Nanobody design against a DUF4326 domain

The target, a DUF4326 domain-containing protein from Actinomycetes: MTGEARTPRRVRVTWRHKGGRQPSGVVYVGRPTRWGNPYPVQTYGLNEALRRFREHLRARPDLVADAREVLTGYDLACYCPEGQPCHADEWLTLLNTSQVG

The starting nanobody: QVQLVESGGGPVEAGGSLRLSCAASGRTFSKYDFAWFRQAPGKEREFLSVLSPSGRTISIADSVKGRFTMSRDPAKITVYLQMNGLKPEDTAVYYCAASPVGITEYPDLEIMYADWGQGTQVTVSS

Computed backbone of the complex, before any changes:
Amino acid sequence: MTGEARTPRRVRVTWRHKGGRQPSGVVYVGRPTRWGNPYPVQTYGLNEALRRFREHLRARPDLVADAREVLTGYDLACYCPEGQPCHADEWLTLLNTSQVG
Amino acid sequence: QVQLVESGGGPVEAGGSLRLSCAASGRTFSKYDFAWFRQAPGKEREFLSVLSPSGRTISIADSVKGRFTMSRDPAKITVYLQMNGLKPEDTAVYYCAASPVGITEYPDLEIMYADWGQGTQVTVSS
């Protein structure tokens, strides 16, 4: 990094593509990592899965505090199609809008 | 967010030993999993081993099991790879990588690792 600050973004995971490479400065936030949505879209549908994920984050201030410590500054990767809302958007909203301690 | 600098590489004779160091910088060292990968000329990057924040080996590749051991020193903010019984096929650039995701599955997938060092060359002569 050239010392230039930039706003973290959501990145779509392409690791199943032949020839795909992990980009530097990107954290995968899907299951089974601790940052994943424990409510699969396949089970709950998109809207319900995201609603439950927001509740999950509200119930886990310890998880959110850890995320602010270790995820701030990284682009966040998930499998969700570009343009489709996903749990990574919730993380980016939280992390890009700092809470004053 | 973690800057990683590998060192300790160099020429070594077959059967010899070498300890690689990965100096980390950043206040979150204690929350990261750390892994070593290597890349031989003309080959894809190969996963070797990953160490939990508590210092427990989560996974190790069969090709190096019994010969390579990872450890970490929180006081020095450094991760090590002890390599014994080195063979010419161990010749590669060795990379340290760090992950804040809590590795439990797929330790060999590069997407799991957010920060990478520039690498250190190990050359094993026969």
């Amino acid at each position: 990094m050239t010392g230039e600050a930039r706003t973290p973004r959501r990145v779509r995971v392409t690791w199943r593509h032949k020839g795909g490479r992990q980009p530097s400065g990107v954290v995968y936030v899907g299951r089974p990592t601790r940052w994943g949505n424990p409510y699969p879209v396949q089970t709950y549908g998109l809207n319900e899965a995201l609603r439950r994920f927001r509740e999950h984050l509200r119930a886990r201030p310890d998880l959110v505090a850890d995320a602010r410590e270790v995820l701030t500054g990284y682009d966040l990767a998930c499998y969700c199609p570009e343009g489709q809302p996903c749990h990574a958007d919730e993380w980016l909203t939280l992390l890009n809008t700092s809470q004053v301690g | 967010q973690v800057q990683l600098v590998e060192s300790g590489g160099g020429p070594v004779e077959a059967g010899g030993s070498l300890r690689l160091s990965c100096a980390a910088s950043g206040r979150t060292f204690s929350k990261y999993d750390f892994a070593w990968f290597r890349q031989a000329p003309g080959k894809e990057r190969e996963f070797l081993s990953v160490l939990s924040p508590s210092g427990r080996t989560i996974s190790i590749a069969d090709s190096v099991k019994g010969r390579f051991t990872m450890s970490r020193d929180p006081a020095k903010i450094t991760v090590y790879l002890q390599m014994n019984g080195l063979k010419p096929e161990d010749t590669a650039v060795y990379y340290c990588a760090a992950s804040p995701v809590g590795i439990t599955e797929y330790p060999d997938l590069e997407i799991m690792y957010a920060d990478w060092g520039q690498g250190t060359q190990v050359t094993v002569s026969s």

The site spans the target's strand V26–Y28, the loop P32–W35, a helical stretch around E69 and V70, and neighboring loops. The binder's CDR3 makes most of the initial contacts, reaching the strand and the P32–W35 loop, while its CDR1 meets the target's E69, V70 and Y74. Residues are numbered sequentially along each chain, without an antibody numbering scheme.

All structures and effects described here come from a computational model and have not been checked by experiment. Each round makes replacements in the binder and compares the result with the baseline, the best design up to that point.

Round 1. V101→R + E105→I changes CDR3, where V101 rests on the target's T33 and W35 and shares a main-chain hydrogen bond with its R34, and E105 lies against its P32. Predicted affinity decreases sharply. The variant has no reliable bound position. A long, charged arginine may fit poorly where a compact valine sat, although the isoleucine could also be responsible.

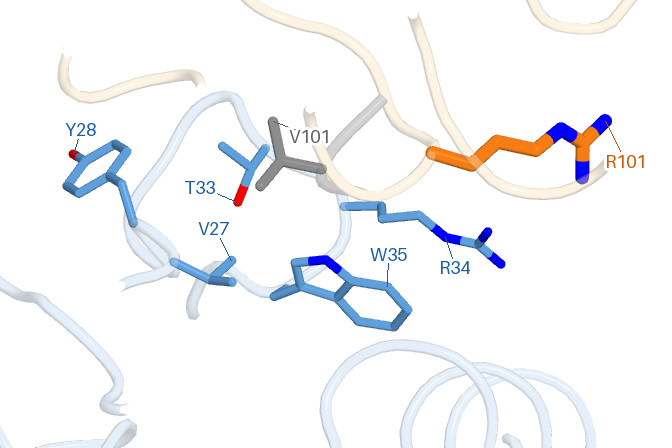
V101→R overlaid on the baseline pose near target T33, R34 and W35, with the old side chain gray, the new one orange and target residues blue. Each close-up shows one of several predicted models, with close polar atoms joined by dashes; the text follows the consensus of the predictions, so the two can differ.

Round 2. Y32→H replaces a CDR1 tyrosine that hydrogen-bonds to the target's Y74. The change is predicted to be harmful. H32 finds no lasting partner, and elsewhere binder K31 leaves target V70 while binder P100 and V101 lose their contacts with target W35. The shorter histidine probably cannot span the same gap, and its effect seems to spread into CDR3.

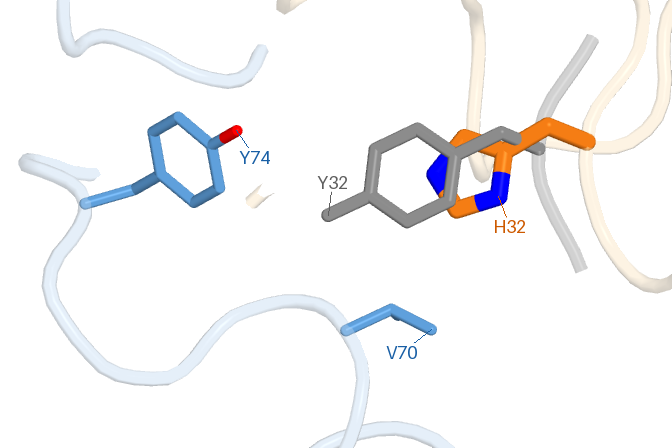
Y32→H with target V70 and Y74.

Round 3. L109→D alters a CDR3 leucine that has no consistent contact with the target. Computed binding goes up greatly, and this variant becomes the baseline. D109 forms a salt bridge with target R16. Nearby, binder I111 trades target Q22 for R16 and Y79, and binder M112 comes away from target Y28. The likely explanation is that an unused hydrophobic side chain has become a charge partner, anchoring the loop in a somewhat different position.

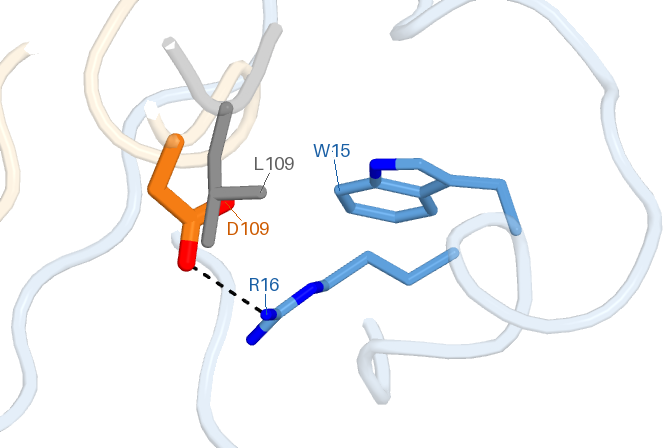
L109→D with target W15 and R16.

Round 4. P100→R + V101→W replaces adjacent CDR3 residues. P100 sits against the target's V27 and V70, with a backbone hydrogen bond to its W35, and V101 meets its T33–W35 segment. The result is a much poorer predicted binder. The model cannot place it with confidence. Both new side chains are far larger than the old ones, so crowding is plausible, but their effects cannot be separated.

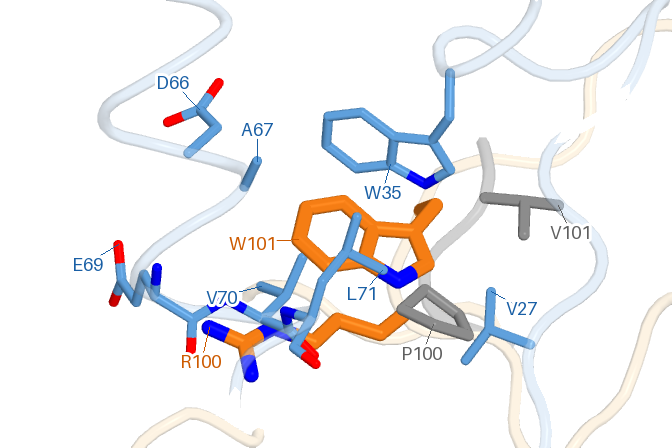
P100→R + V101→W overlaid on the baseline pose, with target V27, W35 and V70.

Round 5. D109→G removes the side chain that pairs with target R16. A large predicted loss follows. No dependable pose remains, which supports the importance of the aspartate. Because the starting leucine allowed a pose without any salt bridge, glycine may do additional damage by making CDR3 more flexible.

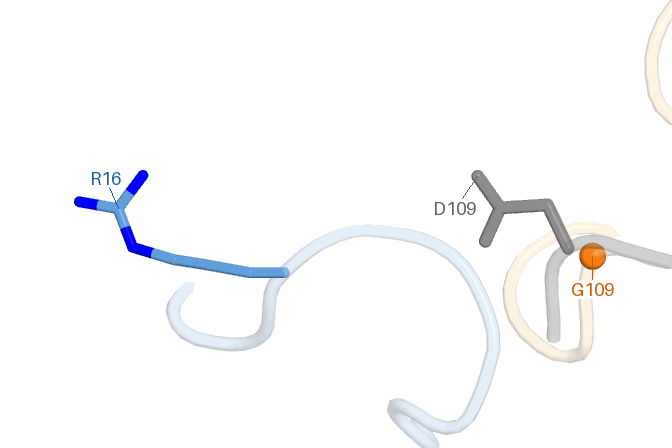
D109→G with target R16.

Round 6. Y113→V changes a CDR3 residue whose contact in this baseline is a backbone hydrogen bond to target Q22. Computed binding goes down steeply. The arrangement of the complex becomes uncertain. Valine has the same backbone atoms, so the contacts do not explain this, and the tyrosine may instead be supporting the shape of the binder's own loop.

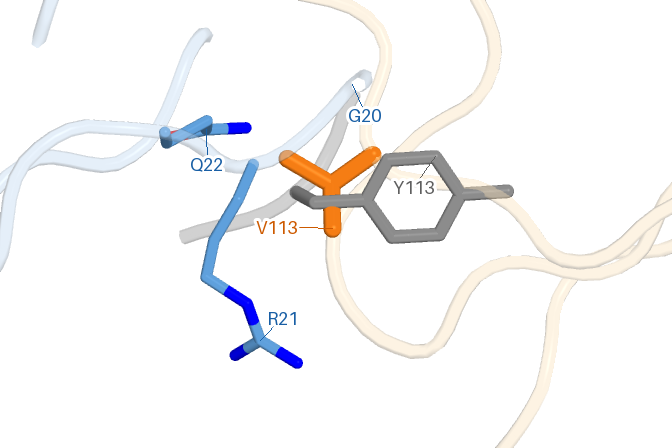
Y113→V with target G20, R21 and Q22.

Round 7. V101→L adds a carbon to the side chain that lies on target T33 and W35, at a position also bonded through the main chain to target R34. This is predicted to be very harmful. L101 touches target V27 and T33 but loses W35 and the bond to R34, and binder M112 loses a contact with target P32. Leucine is longer and branches farther from the backbone, which may keep the two main chains from pairing.

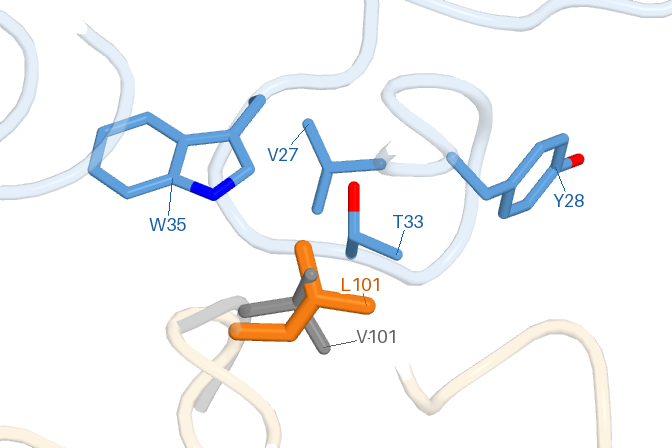
V101→L with target V27, Y28, T33 and W35.

Round 8. Y113→F + D115→F takes the hydroxyl from Y113, whose backbone bonds to target Q22, and replaces the CDR3 aspartate that touches and hydrogen-bonds to target Y74. Predicted affinity decreases greatly. F113 keeps its backbone bond, whereas F115 lies on Y74 without a hydrogen bond. Binder Y32 and A114 also lose their contacts with Y74, and binder P100 loses its bond to target W35. Disruption of the polar contacts around Y74 is a reasonable explanation, though the missing hydroxyl at 113 may contribute.

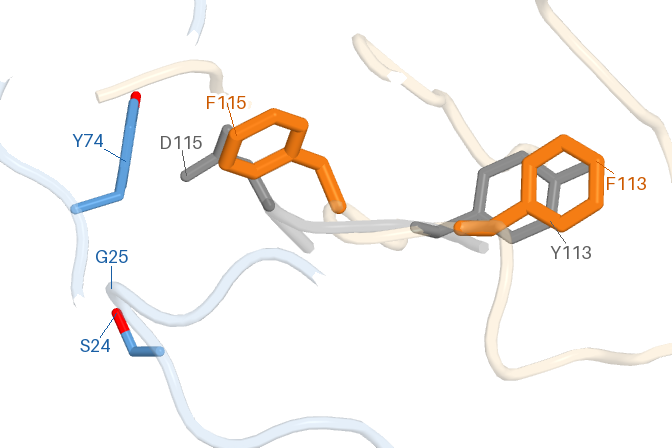
Y113→F + D115→F with target S24, G25 and Y74.

Round 9. Y113→A reduces the tyrosine to a methyl group at the position whose main chain bonds to target Q22. The variant is a far poorer predicted binder. As with valine, the model finds no convincing way to dock it. Two smaller side chains have now given the same result, strengthening the inference that the tyrosine has a structural role.

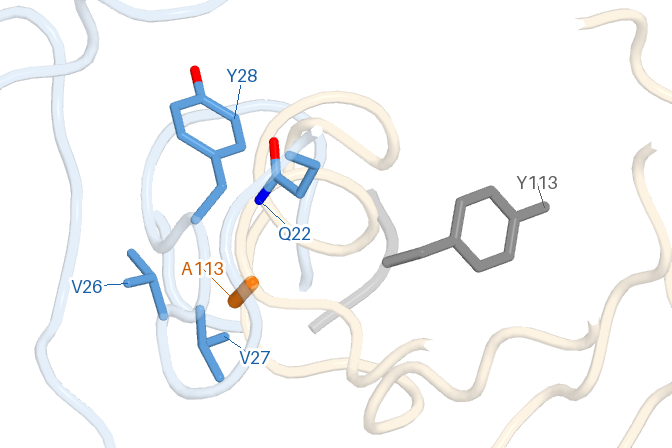
Y113→A overlaid on the baseline pose, with target Q22, V26, V27 and Y28.

Round 10. Y32→H + M112→F replaces the CDR1 tyrosine bonded to target Y74 and a CDR3 methionine resting on target P32. The pair is predicted to be helpful, and both replacements enter the baseline. H32 now touches target V70, while F112 spreads across target Y28, P32 and T33. Binder Y106 leaves P32, and binder Y113 loses its bond to target Q22. A flat aromatic ring plausibly covers this patch better than methionine does. Y32→H alone was unfavorable in round 2, which points toward the phenylalanine, but the baseline has since changed and M112→F is not tested alone.

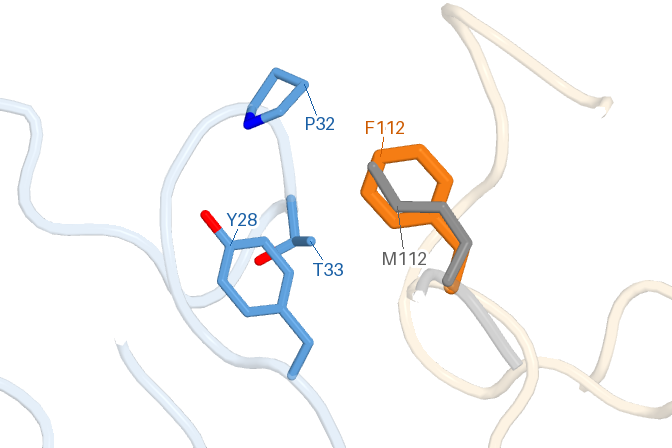
M112→F with target Y28, P32 and T33.

Round 11. Y113→L + A114→V changes Y113, which now only grazes target Q22, and the neighboring alanine, which sits against target V27 and Y74. The predicted loss is large. No well-defined complex emerges. Leucine may be unable to support the loop as tyrosine does, valine may be too bulky for the alanine's place, or both may apply.

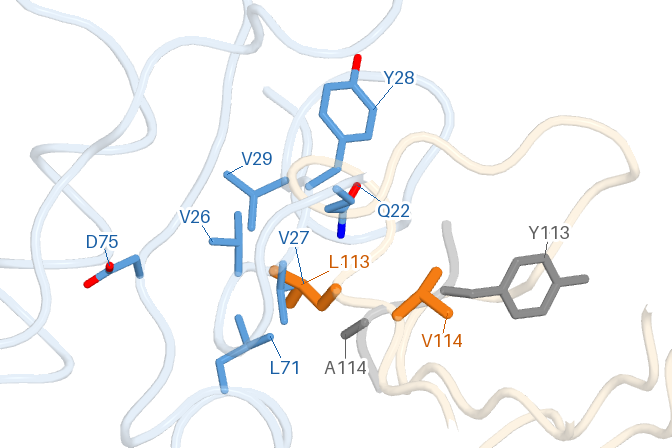
Y113→L + A114→V overlaid on the baseline pose, with target Q22, V26, V27 and Y28.

Round 12. D109→Y + I111→P replaces the partner of target R16 and an isoleucine nestled against target V13, R16, Y28 and Y79. Computed binding goes down by a wide margin. Yet new contacts form: Y109 lies on Y28 and hydrogen-bonds to Y79, and P111 makes a main-chain bond with Y28. Binder framework residue R45 also ceases to lie near the like-charged target R21. These changes apparently cannot make up for losing the salt bridge and the isoleucine's packing together.

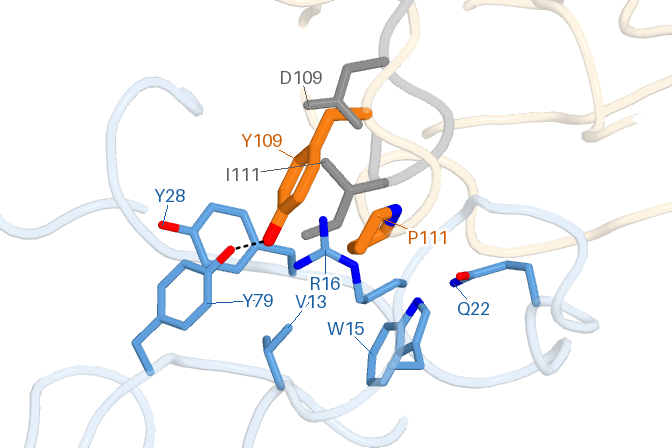
D109→Y + I111→P with target V13, R16, Y28 and Y79.

Round 13. T28→G + K31→L changes CDR1, where both residues touch target E69 and V70 and K31 also forms salt bridges with target D66 and E69. Predicted affinity increases, and the pair is carried forward. G28 makes a backbone hydrogen bond to E69, and L31 lies along D66, E69 and V70. Salt bridges exposed to water often contribute little, so a closer backbone approach and nonpolar packing on the helix may outweigh them. Neither replacement can be credited separately.

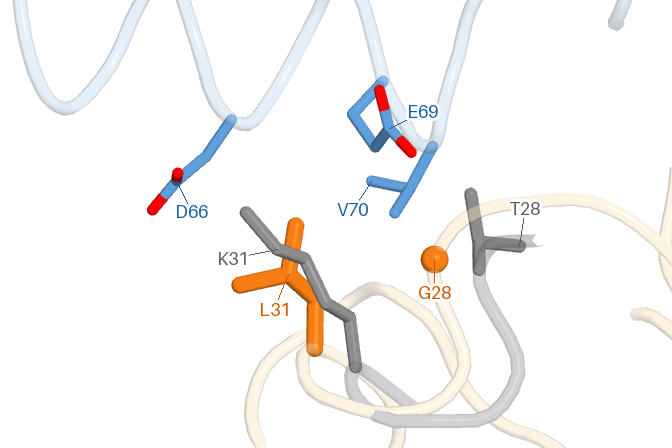
T28→G + K31→L with target D66, E69 and V70.

Round 14. V101→L + Y113→K lengthens the side chain on target T33 and W35 and puts a positive charge in place of the tyrosine that brushes target Q22. The combination is predicted to be severely harmful. Its position on the target is unresolved. Leucine at 101 was already costly by itself, so little can be concluded about the lysine.

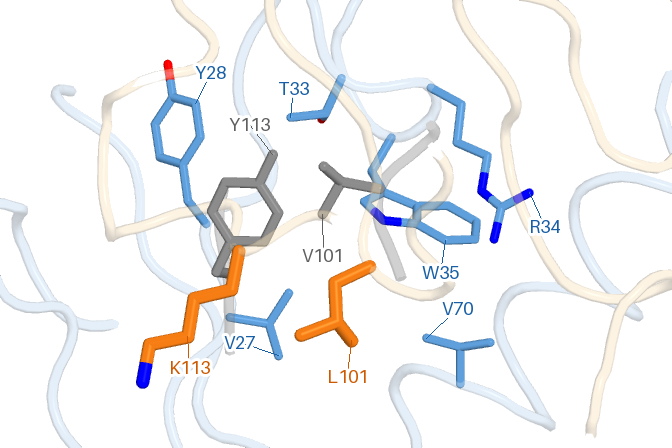
V101→L + Y113→K with target V27, Y28, T33, R34 and W35.

Round 15. V101→L + Y113→R again changes the valine on the target's T33–W35 segment, this time with arginine replacing the tyrosine at the edge of target Q22. Once more the predicted loss is large. The model settles on no trustworthy pose. Arginine's flat end group does not rescue the combination, though the leucine again obscures the effect at 113.

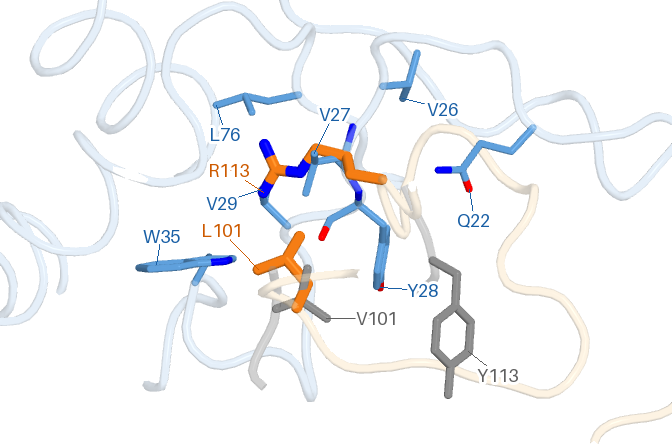
V101→L + Y113→R overlaid on the baseline pose, with target Q22, V27, Y28 and W35.

Round 16. P100→E replaces the proline that lies against target V27 and V70 and bonds through its backbone to target W35. Predicted affinity decreases drastically. E100 keeps the V27 contact and the backbone bond but no longer touches V70. A charged group probably suits this nonpolar spot poorly, and the loop also gives up the rigidity of proline.

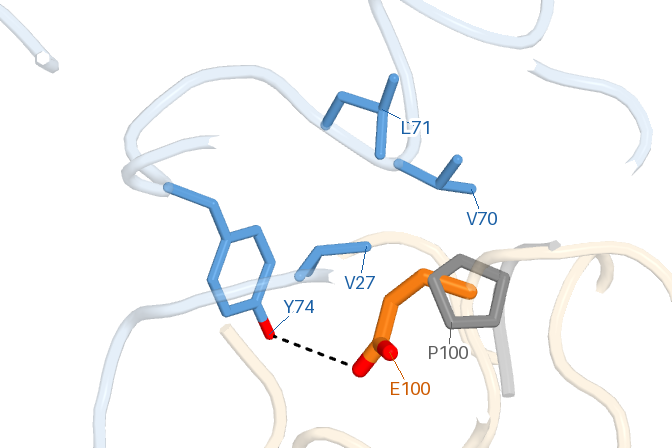
P100→E with target V27, V70, L71 and Y74.

Round 17. V101→L is made alone in the updated baseline, where valine still touches target T33 and W35 and pairs with the backbone of target R34. Computed binding goes down sharply. This time L101 keeps both T33 and W35, but the main-chain hydrogen bond is again missing. That shared feature with round 7 suggests that valine's size matters because it lets the backbones meet.

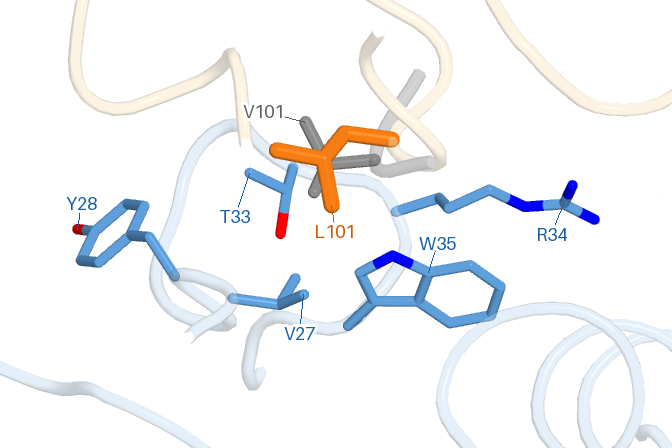
V101→L with target V27, Y28, T33, R34 and W35.

The best design comes from round 13 and carries T28→G + K31→L + Y32→H + L109→D + M112→F. It is a far better predicted binder than the starting nanobody, and its interface is modelled with confidence.

Its sequence: QVQLVESGGGPVEAGGSLRLSCAASGRGFSLHDFAWFRQAPGKEREFLSVLSPSGRTISIADSVKGRFTMSRDPAKITVYLQMNGLKPEDTAVYYCAASPVGITEYPDDEIFYADWGQGTQVTVSS

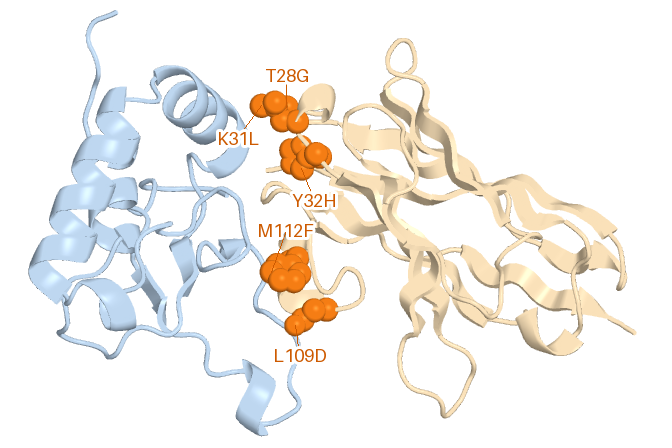
The whole final complex, with the target pale blue, the binder pale orange and side chains that differ from the start as orange spheres.

Against this target, the predictions favor a binder whose CDR3 carries most of the interface. The clearest requirements are an aspartate at 109 to pair with target R16, a proline at 100 against target V27 and V70, and a compact valine at 101 that permits backbone pairing with target R34. Tyrosine at 113 is also favored despite its scant contact. Evidence from paired replacements supports an aromatic ring at 112 over target Y28, P32 and T33, a hydrophobic isoleucine at 111, a small residue at 114 and a hydrogen-bonding aspartate at 115 beside target Y74. In CDR1, glycine at 28 with leucine at 31 suits the helix around target E69 and V70, while histidine at 32 is supported only alongside F112.

The predictions argue against a charge at binder position 100, larger side chains at 101, smaller ones at 113, and giving up the acid at 109, even in exchange for new contacts.